# Nanobody substitutions at the interface with a Paracoccaceae phage tail assembly protein

The target was a phage tail assembly protein from Paracoccaceae, or possibly one domain of it.

Target sequence: MAQVLLSRPILRGKTEIAALTLREPGAGEMRGLKLFDILQMDVSALIRLIPRISDPGLSEAEVAGLGPADIAKLGVAVVGFFDGAALTGPDTPTT

Starting nanobody, numbered sequentially rather than by an antibody scheme: EVQLVESGGGVVQPGGSLRLSCVASRIDFRLNKVAWYRQTPGNQRDWLATIILSIRRTYADSVKGRFTVSRDNAKNTVYLQMNSLRPEDTALYYCRDELTDYWGQGTLVTVSS

Predicted complex (target, then binder):
Amino acid sequence: MAQVLLSRPILRGKTEIAALTLREPGAGEMRGLKLFDILQMDVSALIRLIPRISDPGLSEAEVAGLGPADIAKLGVAVVGFFDGAALTGPDTPTT
Amino acid sequence: EVQLVESGGGVVQPGGSLRLSCVASRIDFRLNKVAWYRQTPGNQRDWLATIILSIRRTYADSVKGRFTVSRDNAKNTVYLQMNSLRPEDTALYYCRDELTDYWGQGTLVTVSS
Repeated sequence: MAQVLLSRPILRGKTEIAALTLREPGAGEMRGLKLFDILQMDVSALIRLIPRISDPGLSEAEVAGLGPADIAKLGVAVVGFFDGAALTGPDTPTT
Repeated sequence: EVQLVESGGGVVQPGGSLRLSCVASRIDFRLNKVAWYRQTPGNQRDWLATIILSIRRTYADSVKGRFTVSRDNAKNTVYLQMNSLRPEDTALYYCRDELTDYWGQGTLVTVSS
């Protein structure tokens, strides 16, 4: 699992969602999405995927409303499930 | 609840090396974005290095070229390799998960002649 603390909570009436838990997506949950798009943190792919794997469950509109810091955190969490799959760029090992 | 655990601290002579480790208290908690900090008594915690997955590493100017942050994906462990240590590197060293703001309790590094 991956947890993310949101910098700006999602408001649902009187309720605030300040933290999310993402589960590892199954192939069925990635249906209709391209793996390359997910691995490159394509925002459109993240907006479609995150609602399918989040707890509490989010709508696409709620994910689309996240600020840049929060969508970036979620993107890192999603890519982390692939354990640094072969699509990671080269390391900069100097210095 | 999750806690981070640092290890590998100790006493070394100036010019020596240490490798610190950072793990989560739960084996199923993934460390995807981790930063290292250090603190001396009476001061704020100073940022040293950040690693995102295995693809991006950034460093404070004060440690660039001497410290290297790395990650072992199979062990879900983040490391800080500290080389060419100086007495001013003496501090309590912490790792922090940058997605959740969880901290460890720290590991002490003492550099003395």

All structures and effects on binding described here were computed, and none was measured.

## The CDR loops and the ends of the target chain

The first trial combined D28Y and F29M in CDR1 and was predicted to be neutral, so the starting design remained the parent, the best design so far. D28 had formed a backbone hydrogen bond with the target's M1, and F29 had packed against its Q3. Y28 only grazed target residues M1 to Q3, and M29 made no lasting contact. The binder's R30 traded contacts with target G80 and F81 for one with A2, and Y102 lost its hydrogen bond to Q3. These losses do not explain the unchanged outcome.

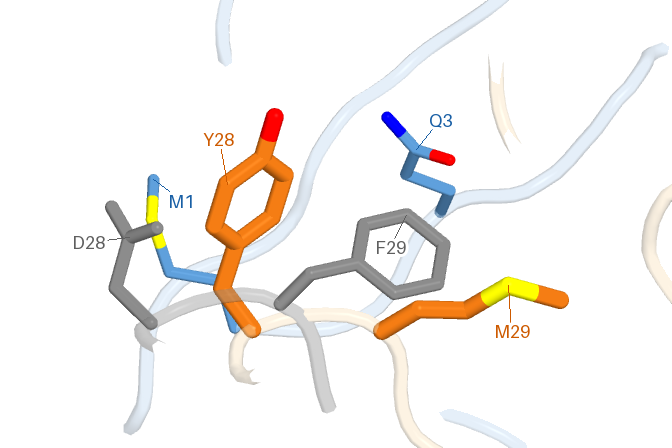
D28Y and F29M near target M1 and Q3, with old side chains in gray, new ones in orange and target residues in blue. Throughout, dashed lines are the polar contacts of just the one model drawn; the description keeps to bonds found in a majority of the models.

D28W alone scored far below the parent. No reliable complex was predicted, leaving the backbone bond to target M1 in doubt. Tyrosine had been tolerated here alongside F29M, so bulk in general is an inadequate explanation, although the larger indole may have been harder to accommodate.

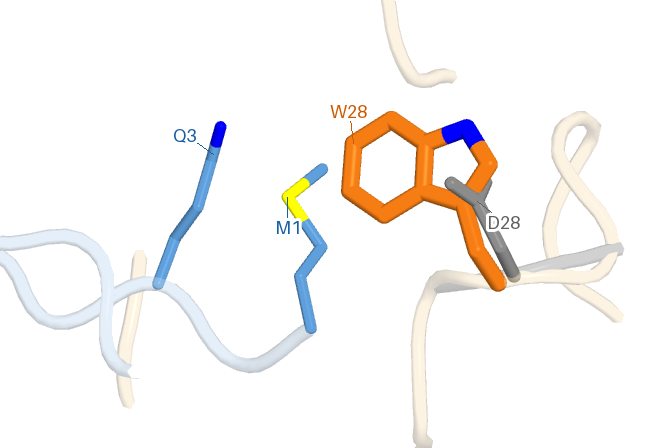
D28W near target M1 and Q3, with the variant laid onto the parent's pose.

F29Y with T100G was predicted to strengthen binding, and this design became the parent. Whereas F29 had packed only on target Q3, Y29 lay against M1, A2 and Q3. In CDR3, the packing of T100 on Q3 gave way to a backbone hydrogen bond from G100, perhaps because glycine let the loop approach the target strand more closely. The binder's R26 also reached M1, and L99 reached V76. Neither substitution can be credited separately.

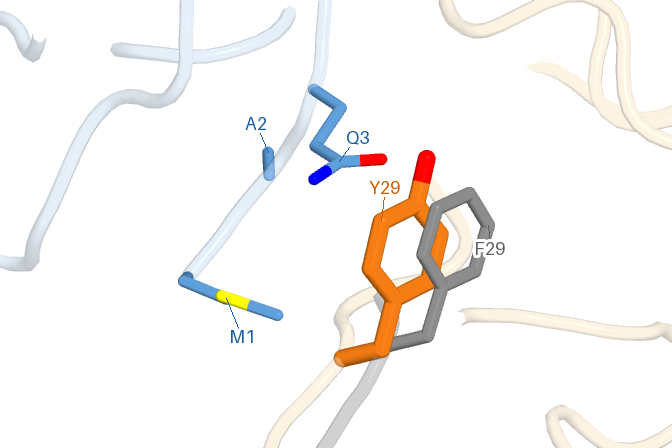
F29Y beside target M1, A2 and Q3.

Predicted affinity was much lower with D28F, R57K and G100N, which gave no dependable pose. In the parent, D28 and G100 had bonded to the backbone of target M1 and Q3, and R57 in CDR2 had formed a salt bridge with target D91. Lysine preserved the positive charge, so the other substitutions seem likelier causes, though this was not tested.

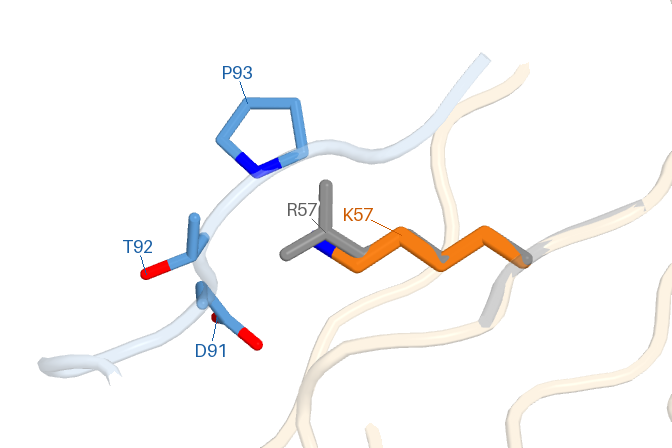
R57K near target D91, T92 and P93, with the variant laid onto the parent's pose.

## The face of the target helix

N32S, I52V and Y102H together scored above the parent and were carried forward. N32 had only brushed target A2, V76, A77 and G80, whereas the smaller S32 packed on V76. V52 retained the isoleucine's contact with V76, and H102 retained the tyrosine's hydrogen bond to Q3. Elsewhere, Y29 gained a hydrogen bond to the backbone of Q3, and R30 packed on G80. Smaller side chains may have allowed a closer fit, but their separate contributions are unknown.

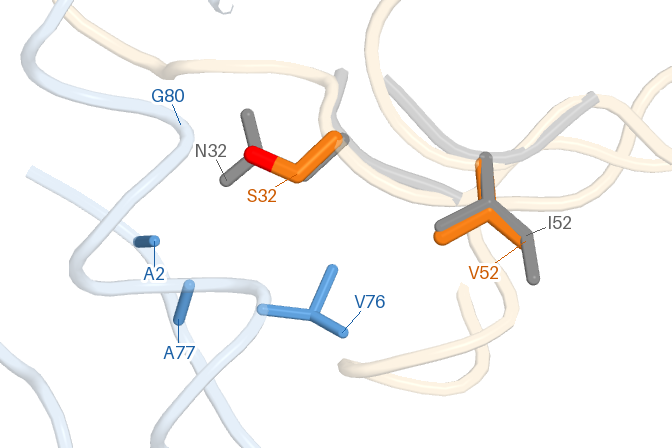
N32S and I52V with target A2, V76, A77 and G80.

L99S was predicted to be severely deleterious. L99 in CDR3 had packed against K73, V76 and A77 of the target helix while forming a backbone hydrogen bond with L5 of the strand. The serine variant could not be placed reliably, probably because a short polar side chain cannot cover this largely nonpolar surface.

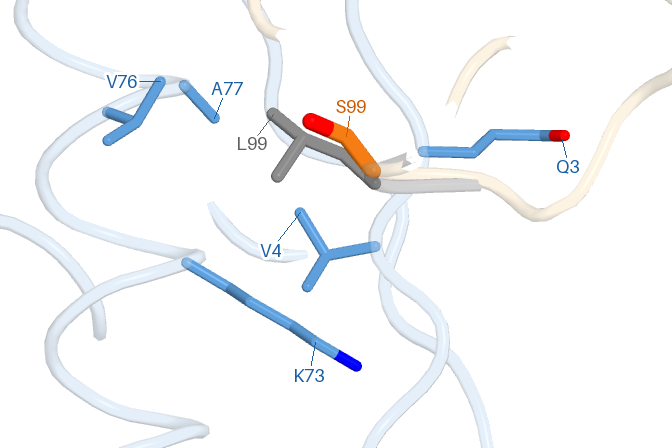
L99S near target Q3, V4, K73, V76 and A77, with the variant laid onto the parent's pose.

The pair R30M and H102T was predicted to weaken binding greatly and yielded no convincing complex. R30 had bonded to the backbone of target M1, packed on G80 and F81, and formed a salt bridge with D83. Methionine offers length without charge, while threonine may be too short to reproduce the hydrogen bond from H102 to target Q3.

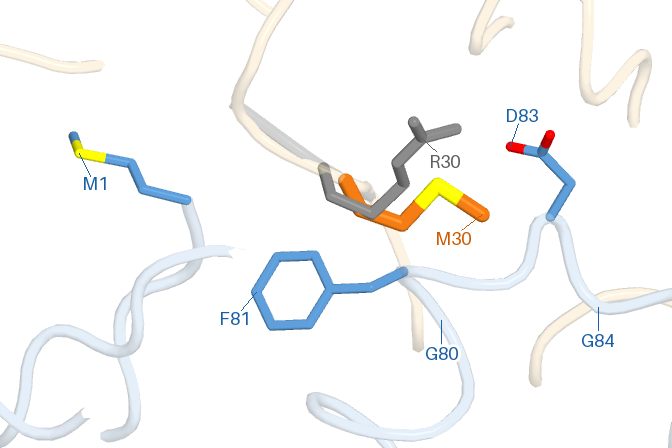
R30M near target M1, G80, F81, D83 and G84, with the variant laid onto the parent's pose.

R30I on its own also scored far below the parent, with no reliable pose. Changing this arginine was therefore sufficient for a large predicted loss. Isoleucine is shorter, branched and uncharged, and presumably could neither pair with target D83 nor lie along G80 and F81 in the same way.

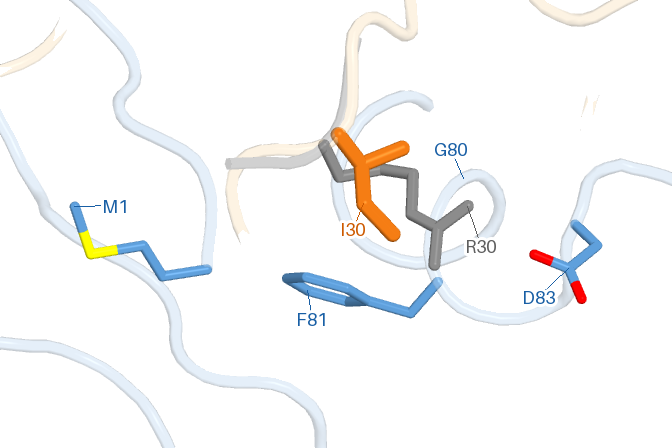
R30I near target M1, G80, F81 and D83, with the variant laid onto the parent's pose.

The combination of D28T, R30Q and S32V was predicted to be very harmful, and its binding mode was unresolved. It altered the binder residues contacting target M1, D83 and V76 at once. Glutamine can donate hydrogen bonds but cannot form a salt bridge, which fits a need for arginine at position 30, although the other substitutions may have contributed.

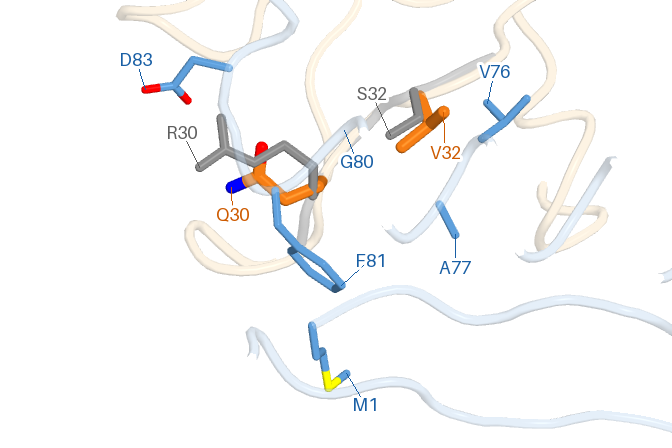
R30Q and S32V near target M1, V76, A77, G80, F81 and D83, with the variant laid onto the parent's pose.

With S32T, G100L and H102R, predicted affinity fell steeply and no trustworthy pose emerged. S32 had packed on target V76, while G100 and H102 had hydrogen-bonded to Q3. Each replacement was larger, so crowding at the helix or strand is plausible, but could not be assigned to one position.

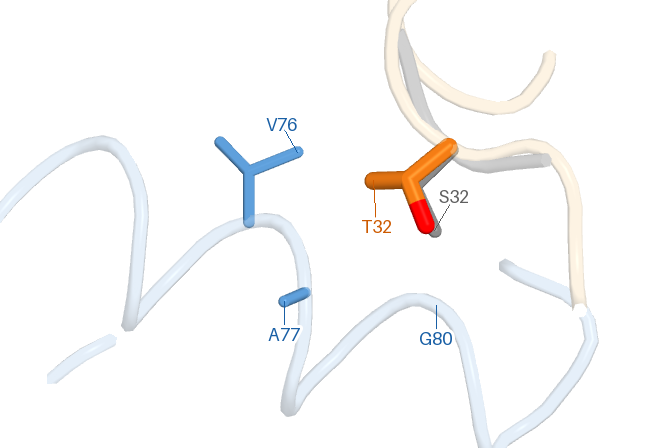
S32T near target V76, A77 and G80, with the variant laid onto the parent's pose.

## Position 29 and the CDR2 loop

Y29H was predicted to weaken binding. Y29 had covered target M1, A2 and Q3 and hydrogen-bonded to the backbone of Q3. Histidine kept only the packing on Q3, and the neighboring R30 lost its packing on target G80. The smaller ring apparently lacked the reach of the hydroxyl-bearing tyrosine.

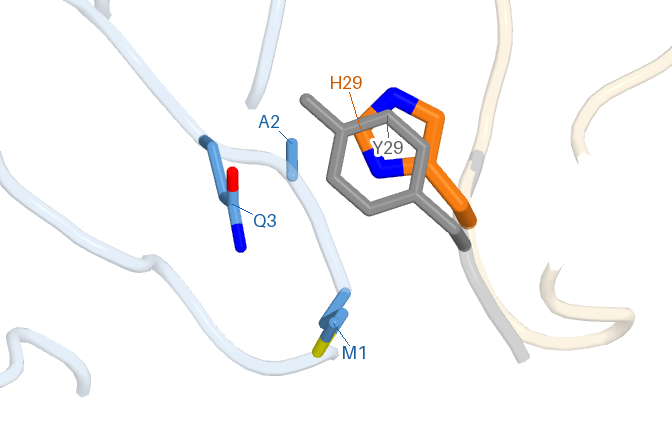
Y29H beside target M1, A2 and Q3.

R57P scored above the parent and replaced it. By this stage, R57 no longer held its earlier salt bridge with target D91, and neither it nor the proline made a persistent target contact. The contacts therefore do not explain the gain, though proline may have restricted the flexibility of CDR2.

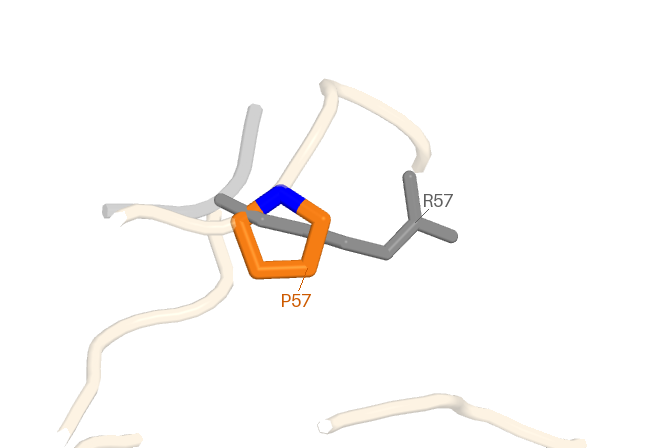
R57P, with no target residue close enough to be drawn.

D28T, Y29H and L53R were together predicted to be strongly deleterious, leaving no credible pose. L53 in CDR2 had packed on target V76 and V79, a nonpolar patch that would be expected to suit arginine poorly. However, Y29H had already been unfavorable alone, and D28T altered the residue bonded to target M1, so the cost of L53R remained uncertain.

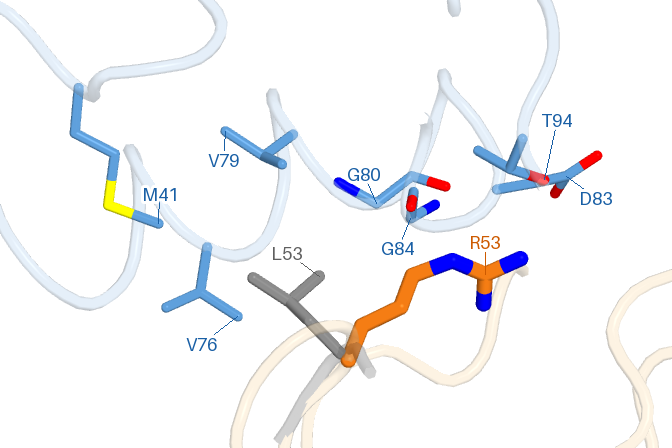
L53R with target residues including M41, V76, V79, G80 and D83, with the variant laid onto the parent's pose.

## CDR1 and CDR3 across the strand and helix

Y29L with L99F scored far below the parent and could not be positioned with confidence. Leucine at position 29 lacked the ring and hydroxyl available for contact with target M1 to Q3. Phenylalanine kept position 99 hydrophobic, but its rigid ring may have fitted K73, V76 and A77 of the target poorly. Either change could have been responsible.

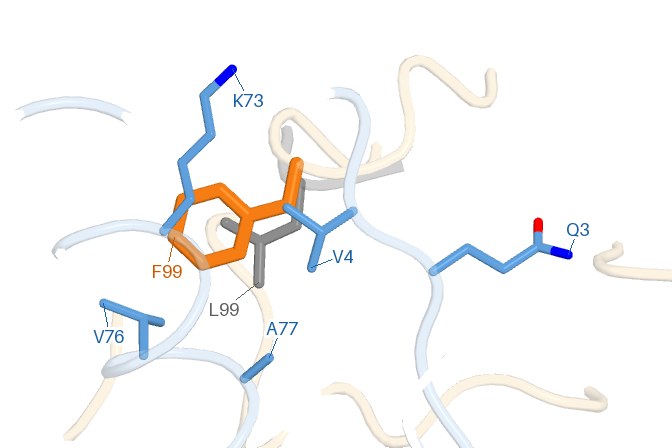
L99F near target Q3, V4, K73, V76 and A77, with the variant laid onto the parent's pose.

Predicted affinity was far lower for Y29H, S32Y and G100S, although a pose was obtained. In place of serine's contact with target V76, Y32 packed on A2, A77, G80 and F81 and hydrogen-bonded to the backbone of G80. Meanwhile, H29 scarcely reached Q3, and S100 packed on Q3 without glycine's backbone bond. The binder's R30 lost its packing on G80 and F81, and R26 lost M1. The new tyrosine may have gained its contacts at its neighbors' expense.

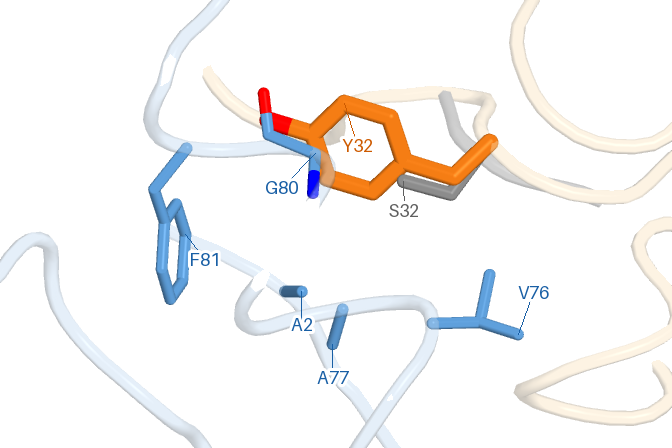
S32Y among target A2, V76, A77, G80 and F81.

Y29H and G100S without S32Y were predicted to be harmful, though less severely. H29 packed on target A2 and Q3 but lacked tyrosine's hydrogen bond, and S100 again replaced a backbone bond with packing on Q3. The binder also lost the contacts of R30 with F81, S32 with V76 and H102 with Q3. Comparison with the preceding trial suggests that S32Y had added to the penalty despite its extensive contacts.

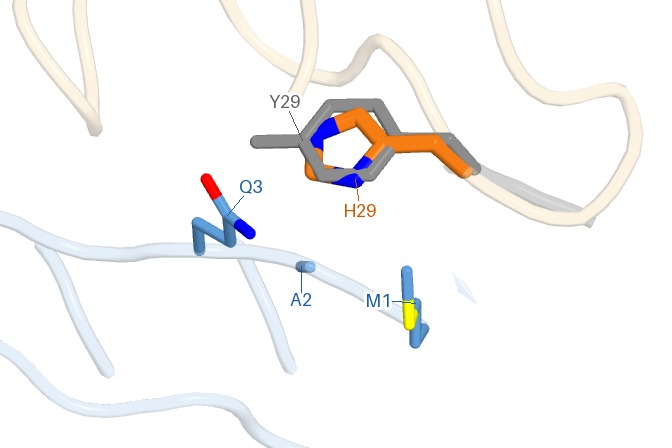
Y29H with target M1, A2 and Q3.

Y29F, S54D and L99V were predicted to weaken binding substantially, and no reliable complex was found. Phenylalanine removed the hydroxyl from position 29, and valine shortened the side chain facing target K73, V76 and A77. S54 had only skimmed target G84, and an aspartate there might have been repelled by the adjacent D83. These effects could not be separated.

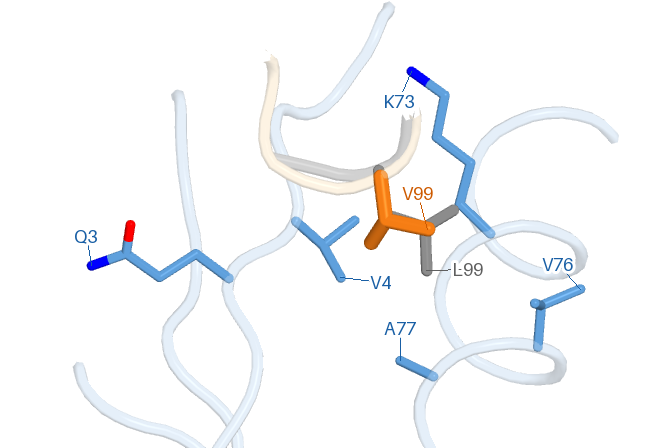
L99V near target Q3, V4, K73, V76 and A77, with the variant laid onto the parent's pose.

Y29D, L53V and L99A likewise scored far below the parent, without a dependable pose. Each shortened a packing side chain: Y29 had covered target M1 to Q3, L53 had met V76 and V79, and L99 had met K73, V76 and A77. The combined loss of nonpolar surface probably accounted for the result.

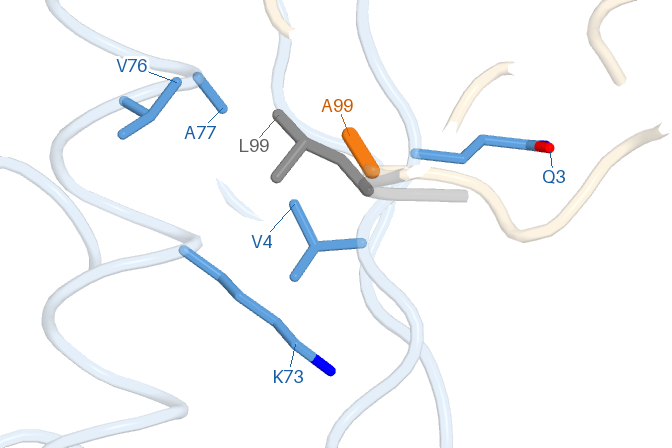
L99A near target Q3, V4, K73, V76 and A77, with the variant laid onto the parent's pose.

## The interface as a whole

The best design carried F29Y, N32S, I52V, R57P, T100G and Y102H. It scored far above the starting nanobody, and its interface was predicted with confidence.

Final sequence: EVQLVESGGGVVQPGGSLRLSCVASRIDYRLSKVAWYRQTPGNQRDWLATIVLSIRPTYADSVKGRFTVSRDNAKNTVYLQMNSLRPEDTALYYCRDELGDHWGQGTLVTVSS

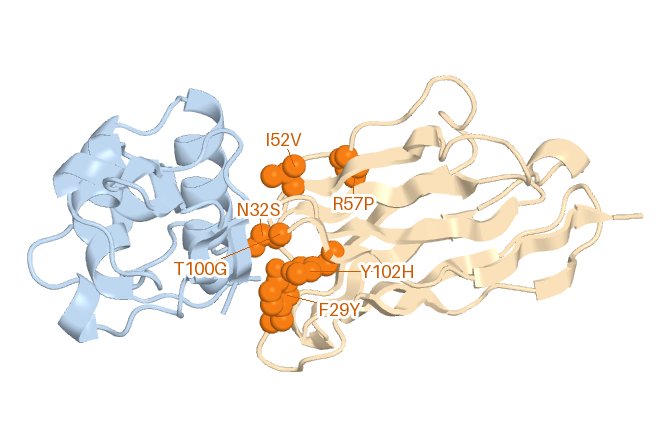
The final complex, with the target in pale blue, the binder in pale orange and side chains that differ from the start as orange spheres.

The predictions favored a binder that engaged both the target's N-terminal strand and the helix spanning K73 to F81. Along M1 to L5 of the target, they favored backbone hydrogen bonds from binder positions 28, 30, 99 and 100, with tyrosine at 29 supplying packing and a further bond. Aspartate at 28, glycine at 100 and a hydrogen-bonding ring at 102 suited this arrangement.

On the helix, the preferred design placed leucines at 53 and 99 and the compact S32 and V52 around target V76. Arginine at 30 lay across target G80 and F81 and paired with D83, which the framework residue N73 also contacted. Proline was favored at 57 without touching the target.

The clearest changes to avoid, each unfavorable alone, were D28W, Y29H, R30I and L99S. The predictions also argued against tyrosine at 32 and, less directly, against enlarging G100 or replacing L53, since those positions were altered unfavorably only in combination with others.